A leucine on the last turn of a helix, just ahead of a loop, marks this site on a DNA polymerase III subunit delta' C-terminal domain-containing protein from Actinomycetaceae. The binder is an antibody Fv, numbered sequentially along each chain. All structures and binding effects described here are calculated, and none is measured.

Target sequence: MREFPAVRAQVRELEEKQKRRATRTQRDVLDRDMVDLLSLYRDILTVQLGAQVPLINADLTKQIEQAAAAASSEQSVRRMDAIATARQRLAGNVAPQLALEAMMVALRPQG

Starting design: VH: QVQLVQSGAEVKKPGSSVKVSCKASGYNFTEGSIHWVRQAPGQGLEWMGWIIPILDRTQYNEKFKGRVTITADKSTSTAYMELSSLRSEDTAVYYCARVRLSITYWGQGTTVTVSS VL: DIQMTQSPSSLSASVGDRVTITCKASQNIIHYLAWYQQKPGKAPKSLISSATTLASGVPSRFSGSGSGTDFTLTISSLQPEDFATYFCQQQYPIPSTFGQGTKVEIK

Computed backbone of the complex, before any changes:
Amino acid sequence: MREFPAVRAQVRELEEKQKRRATRTQRDVLDRDMVDLLSLYRDILTVQLGAQVPLINADLTKQIEQAAAAASSEQSVRRMDAIATARQRLAGNVAPQLALEAMMVALRPQG
Amino acid sequence: QVQLVQSGAEVKKPGSSVKVSCKASGYNFTEGSIHWVRQAPGQGLEWMGWIIPILDRTQYNEKFKGRVTITADKSTSTAYMELSSLRSEDTAVYYCARVRLSITYWGQGTTVTVSS
Amino acid sequence: DIQMTQSPSSLSASVGDRVTITCKASQNIIHYLAWYQQKPGKAPKSLISSATTLASGVPSRFSGSGSGTDFTLTISSLQPEDFATYFCQQQYPIPSTFGQGTKVEIK
């Protein structure tokens, strides 16, 4: 499945930030970026599952609907789990570079 | 193709319970939600609640709070709706419906008759 | 709870007629509205989702329009198989609610 361009841009941006030496403030910024990414996948999953609640990212509704049609709900859940795991590792003193690398492998398109 | 096949008609006495099944086929059961809707004779449609099988999460219409339980068994691709403390006004056709990407597929319906 | 009001409650029409059914929500529901067709003794059949999106396999003579509180289902050229009752459904917020229905009868 090909990822939504805005999500790919967000992933690339996270990779670039991790190349700099991390500080406490940088870890907080990375965590906020991961929350934003989770909100996009939550919206995608909402459409996939027919939960029919308002989208957090309503300005991206068309793109979210396209991404929802292009992936399974299992893929979306797996991607959200990967982001949640990366956030937990970041909070638990795992080096930010290692946490983000594991997350990015899990977020790659399959196929 | 998506199919939802419901259990057969039931005749129940007031105060008892009914459990209606909804077996899904033709798609991955974790894709989408299962809703329950009923229609009393000559009446409109009334939403009872839904379950999201992949998350095992439910929400209910407050009207039925405490009397309705919606469950799902992923191993058999089957959703269930149980309505307890039945009254004559619960006489209706009960439908399950699968919703994914805002598209709804309906089961054939299950007639439940509650008579004293 | 959001009240959904359909107009008319019934109508008589001939094959080939243009038919318009309206649905009004008591609150803004954006585009969270679906249309269904139901024939006697049968389960409802999905026609329109998200106010305007035609369901797979539904003939193009059916169309939906509107947003906010005012919604319309249009049948551009009525066919014999279209004599049925039509319902709208508001799909957010919970509890989801349905209009009372519009019966379309042969003239």
């Amino acid at each position: 499945m090909r990822e939504f361009p805005a999500v790919r841009a967000q992933v690339r941006e996270l990779e670039e930030k991790q190349k700099r030496r991390a500080t406490r403030t940088q870890r907080d910024v990375l965590d906020r970026d991961m929350v934003d990414l989770l909100s996009l996948y939550r919206d995608i999953l909402t459409v996939q599952l027919g939960a029919q609640v308002p989208l957090i990212n309503a300005d991206l509704t068309k793109q979210i609907e396209q991404a929802a049609a292009a992936a399974s709900s299992e893929q979306s859940v797996r991607r959200m789990d990967a982001i949640a795991t990366a956030r937990q590792r970041l909070a638990g003193n795992v080096a930010p570079q290692l946490a983000l690398e594991a997350m990015m492998v899990a977020l790659r398109p399959q196929g | 193709q998506v199919q939802l096949v419901q259990s057969g008609a039931e005749v129940k006495k007031p105060g008892s319970s009914v459990k209606v099944s909804c077996k899904a086929s033709g798609y991955n059961f974790t894709e989408g939600s299962i809703h329950w809707v009923r229609q009393a004779p000559g009446q409109g449609l009334e939403w009872m609640g839904w379950i999201i099988p992949i998350l095992d999460r439910t929400q209910y219409n407050e009207k039925f709070k405490g009397r309705v339980t919606i469950t799902a068994d992923k191993s058999t691709s089957t959703a269930y709706m149980e309505l307890s403390s039945l009254r004559s006004e619960d006489t209706a056709v009960y439908y399950c419906a699968r919703v994914r990407l805002s598209i709804t597929y309906w089961g054939q319906g299950t007639t439940v008759t509650v008579s004293s | 709870d959001i009240q959904m009001t359909q107009s008319p409650s019934s109508l008589s029409a001939s094959v080939g007629d243009r038919v318009t059914i309206t649905c009004k929500a008591s609150q803004n529901i954006i585009h969270y509205l679906a249309w269904y067709q139901q024939k006697p003794g049968k389960a409802p059949k999905s026609l329109i989702s998200s106010a305007t999106t035609l369901a797979s396999g539904v003939p193009s003579r059916f169309s939906g329009s509107g947003s906010g509180t005012d919604f319309t289902l249009t049948i551009s050229s009525l066919q014999p198989e279209d004599f049925a009752t039509y319902f709208c459904q508001q799909q957010y917020p919970i509890p989801s609610t349905f209009g009372q229905g519009t019966k379309v009868e042969i003239k």

That leucine is L49. In the starting design, our first incumbent, VH I52, I54 and L55 gather around it, while VH S33 hydrogen-bonds to its backbone. VL meets the target loop at Q52, V53 and P54.

Problem: What does VH R100N do in CDR-H3?

Solution: Predicted affinity decreases sharply. The arginine rests against target Q48, whereas the asparagine variant has no reliably modelled binding position. A short polar side chain may be unable to fill the space.

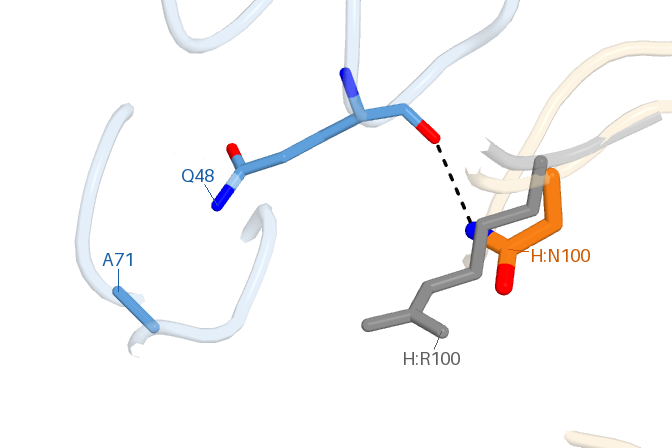
VH R100N near target Q48 and A71, with the old side chain gray, the new one orange and target residues blue. Here and below, any dashes link polar atoms that lie close in one sampled model; the text counts only contacts that most of the models share.

Problem: How does VL Q91N fare in CDR-L3?

Solution: Predicted affinity holds steady. Like glutamine, the shorter amide lies against target Q52, and it adds a hydrogen bond there, perhaps merely replacing one with water. The incumbent stays.

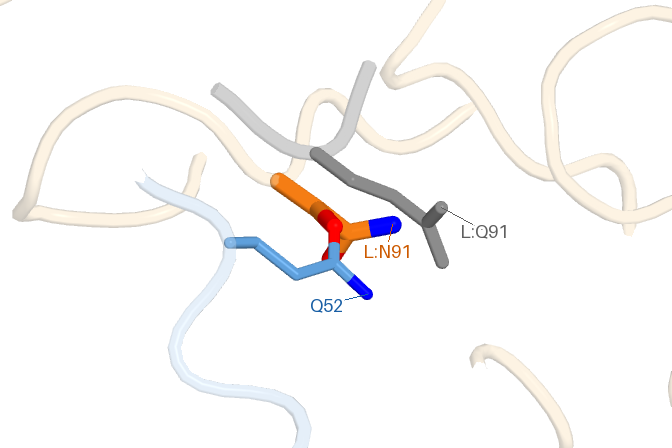
VL Q91N beside target Q52.

Problem: What follows from VH L101H in CDR-H3?

Solution: The change decreases predicted affinity. Leucine nestles among target V47, Q48, A68 and A69, with a backbone hydrogen bond to V47. With histidine, the modelled complex is uncertain. A rigid polar ring probably suits this largely nonpolar patch poorly.

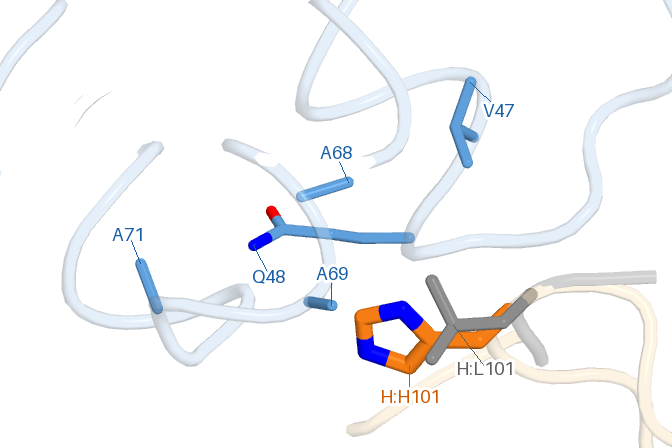
VH L101H with target V47, Q48, A68, A69 and A71.

Problem: What happens with VH G32Q in CDR-H1?

Solution: There is a large decrease in predicted affinity. Glycine only grazes target Q48 and L49, and the glutamine variant cannot be placed with confidence. A side chain here may crowd the interface or distort the CDR.

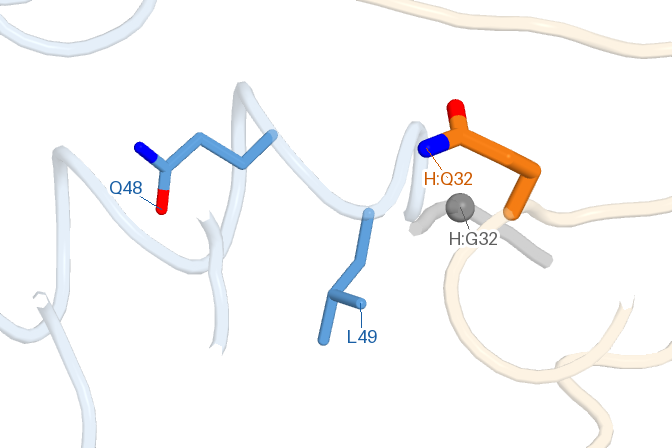
VH G32Q near target Q48 and L49.

Problem: And VH S33W, next door?

Solution: Predicted affinity decreases steeply. Serine hydrogen-bonds to the backbone of target L49 through both its main chain and its hydroxyl. Tryptophan leaves no dependable model of the complex, plausibly because its bulk prevents so close an approach.

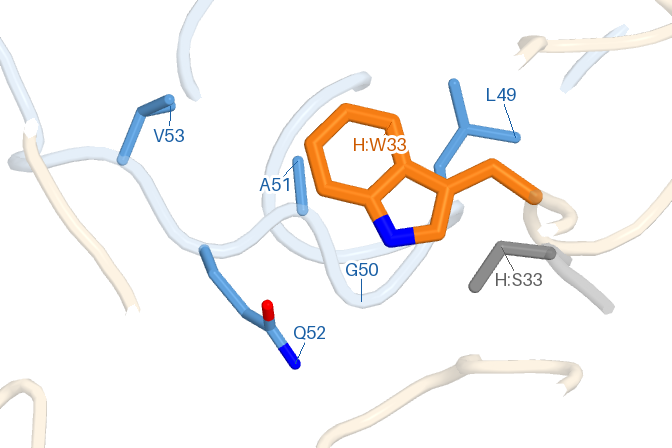
VH S33W alongside target L49, G50, A51, Q52 and V53.

Problem: What is the effect of VH H35S in CDR-H1?

Solution: Predicted affinity is essentially unchanged. Histidine just brushes target G50, and serine makes no lasting contact, so there seems to be little to lose. The incumbent keeps histidine.

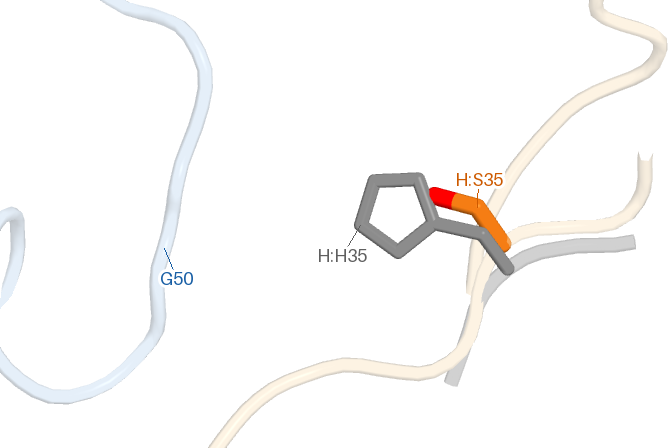
VH H35S near target G50.

Problem: Back in CDR-H3, what does VH R100F bring?

Solution: The variant roughly ties the incumbent in predicted affinity and is set aside. Phenylalanine meets target Q48 more lightly than arginine does. VL I94 gains contact and a backbone hydrogen bond with target Q52, while VH T30 loses its bond to target S73 and VH L101 loses its hold on target V47. Taken with R100N, this suggests that size matters more here than charge.

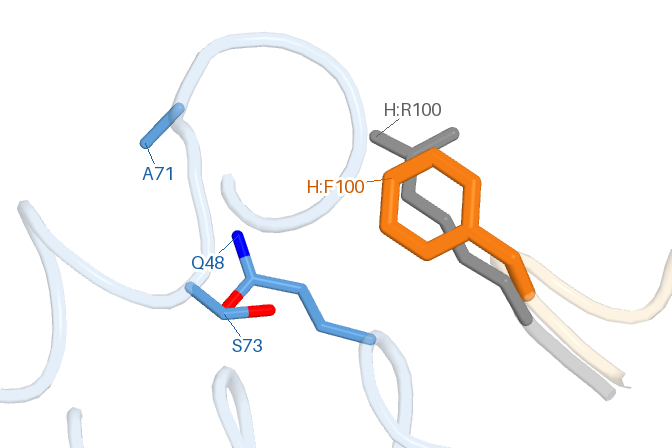
VH R100F with target Q48, A71 and S73.

Problem: How does VH E31D compare in CDR-H1?

Solution: Predicted affinity stays about level. Aspartate preserves the hydrogen bonds to target S73, which may be what counts, but no longer leans on S72 and S73. Backbone bonds from VH T30 to target S73 and VH S33 to target L49 also disappear. Glutamate remains.

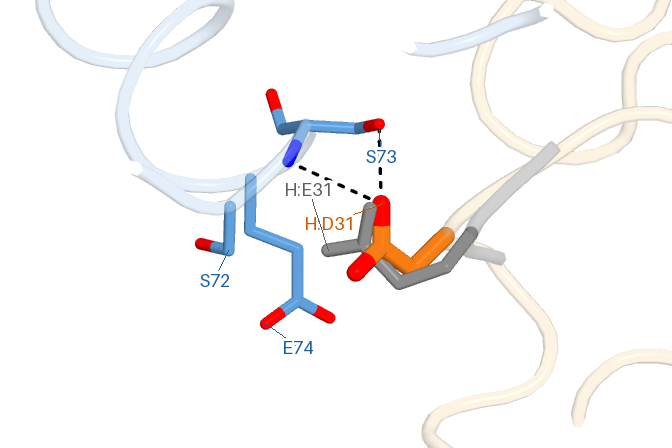
VH E31D near target S72, S73 and E74.

Problem: What comes of VH G32M in CDR-H1?

Solution: Predicted affinity decreases greatly. Glycine's faint contact with target Q48 and L49 gives way to an unsettled model. Since polar glutamine and nonpolar methionine fare alike, the likely cause is lack of room or a need for glycine's flexibility.

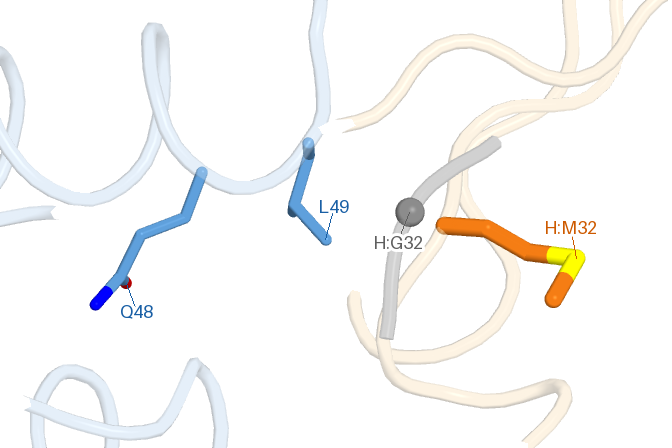
VH G32M beside target Q48 and L49.

Problem: What does VH V99I do in CDR-H3?

Solution: It leaves predicted affinity much as it was. Both branched side chains sit against target G50, and the extra carbon finds no new partner. Valine is retained.

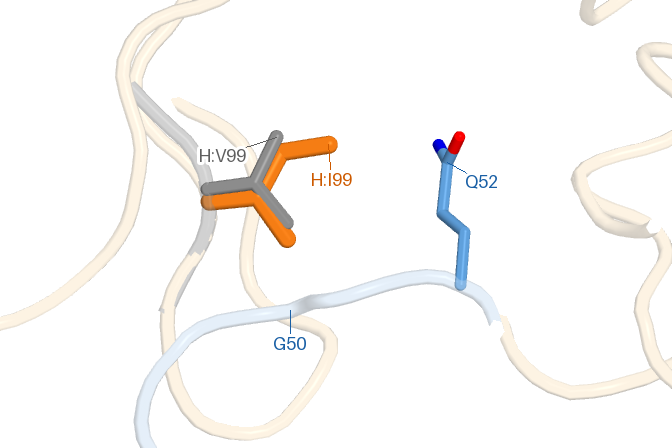
VH V99I near target G50 and Q52.

Problem: What results from VL I30R in CDR-L1?

Solution: Predicted affinity increases, and the variant becomes the incumbent. Isoleucine has no consistent partner on the target, whereas arginine hydrogen-bonds to target T61. Its length and polar tip appear to extend the interface onto that helix.

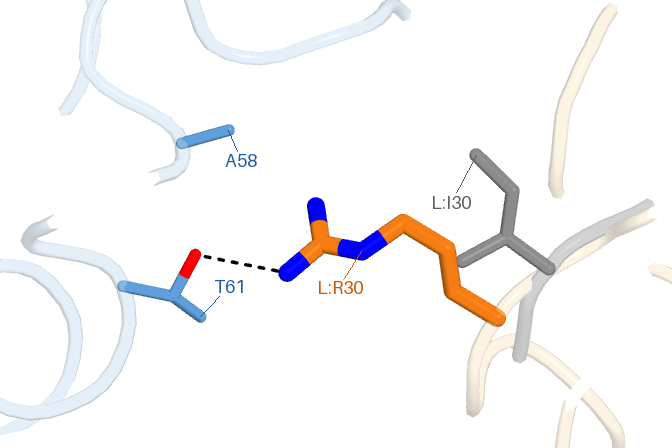
VL I30R with target A58 and T61.

Problem: With that arginine in place, how does VL H31Y fare?

Solution: Predicted affinity hardly moves. Tyrosine keeps histidine's hydrogen bond to target E65 and also lies against that residue, while VL I94 picks up contact with target Q52. Either ring seems an adequate donor for the glutamate, and histidine stays.

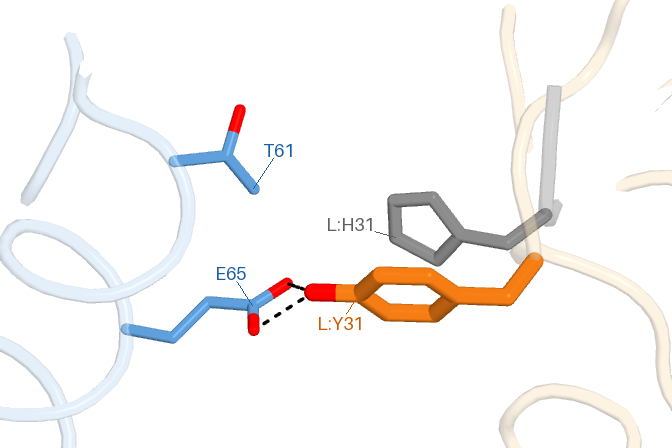
VL H31Y near target T61 and E65.

Problem: What happens with VH I52L in CDR-H2?

Solution: A large increase in predicted affinity makes this the new incumbent. Both isomers contact target L49 and A51. Elsewhere, VH L101 gains a backbone hydrogen bond to target Q48 and VL I94 meets target Q52, while VH L55 loses touch with target L49. Moving the branch outward may let the Fv seat better, though the contacts alone do not explain the size of the gain.

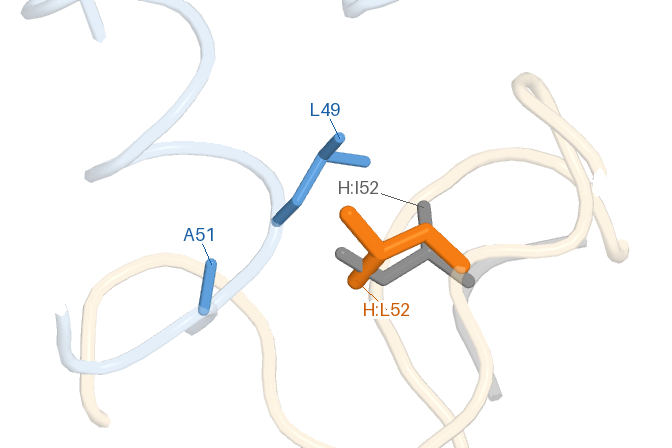
VH I52L beside target L49 and A51.

Problem: What is the effect of VL P93V in CDR-L3?

Solution: Predicted affinity increases, so valine joins the incumbent. Like proline, it rests against target P54. VL S96 gains a hydrogen bond to target Q52, while VH L101 loses its contact and backbone bond with target Q48. Removing the proline ring may free CDR-L3 to adjust while keeping a nonpolar face.

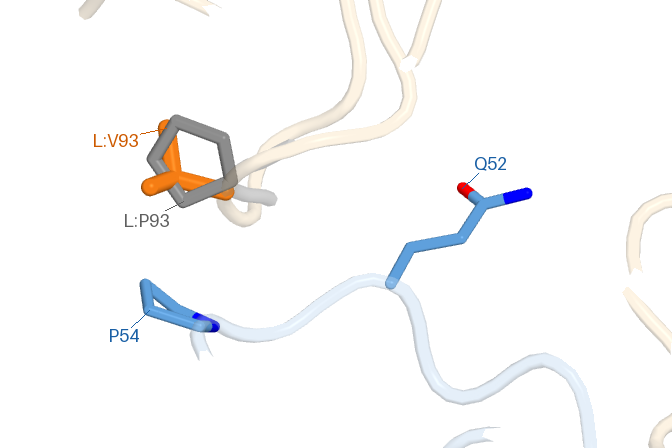
VL P93V with target Q52 and P54.

Problem: How does VH L101M compare in CDR-H3?

Solution: Predicted affinity is about the same, so leucine stays. Methionine keeps the contacts with target V47, A68 and A69 and the backbone bond to V47, adding both kinds of interaction with Q48. VH R100 also bonds to the backbone of target A71. Unlike histidine, a flexible nonpolar chain seems to fit, though the extra contacts bring no clear benefit.

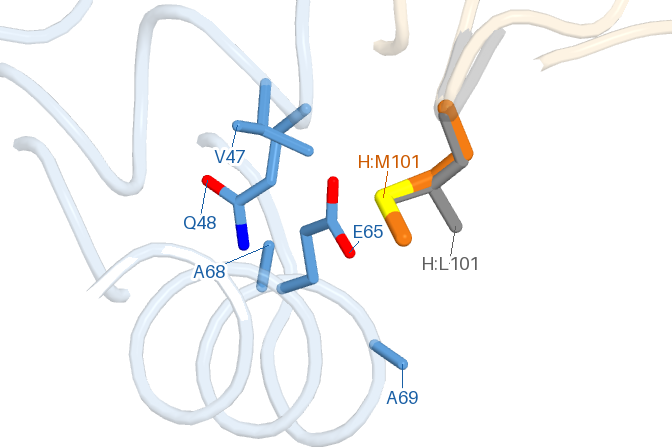
VH L101M with target V47, Q48, E65, A68 and A69.

The best design overall carries VL I30R, VH I52L and VL P93V. Its predicted affinity is far above that of the start, and its interface is modelled with confidence.

Final design: VH: QVQLVQSGAEVKKPGSSVKVSCKASGYNFTEGSIHWVRQAPGQGLEWMGWILPILDRTQYNEKFKGRVTITADKSTSTAYMELSSLRSEDTAVYYCARVRLSITYWGQGTTVTVSS VL: DIQMTQSPSSLSASVGDRVTITCKASQNIRHYLAWYQQKPGKAPKSLISSATTLASGVPSRFSGSGSGTDFTLTISSLQPEDFATYFCQQQYVIPSTFGQGTKVEIK

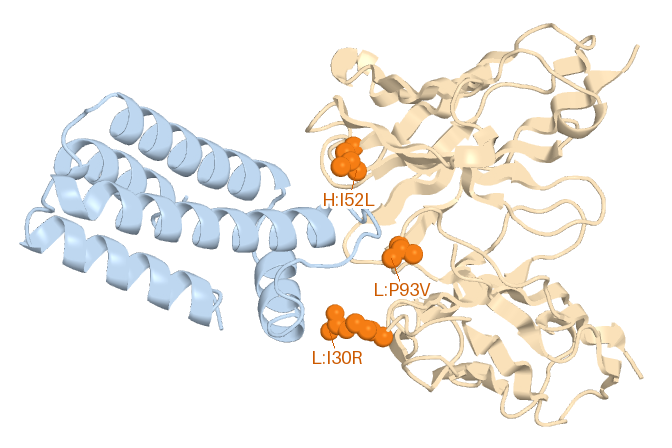
The whole final complex, with the target pale blue, the binder pale orange and side chains that differ from the start as orange spheres.

The predictions favor nonpolar cover for target L49, with leucine at VH 52 and VH I54 alongside, and a close approach by VH G32 and S33. The target's V47, A68 and A69 patch suits leucine or methionine at VH 101. VH 100 appears to need a large side chain, charged or not, and valine or isoleucine serves at VH 99.

Around this core, the models favor hydrogen-bond partners: an acid at VH 31 for target S73, arginine at VL 30 for target T61, and histidine or tyrosine at VL 31 for target E65. Along the target loop, VL Q91 and S96 engage Q52, while VL Y92 and V93 cover P54, with valine preferred to proline.

They disfavor long side chains at VH 32, tryptophan at VH 33, asparagine at VH 100 and histidine at VH 101. An added contact alone does not assure higher predicted affinity.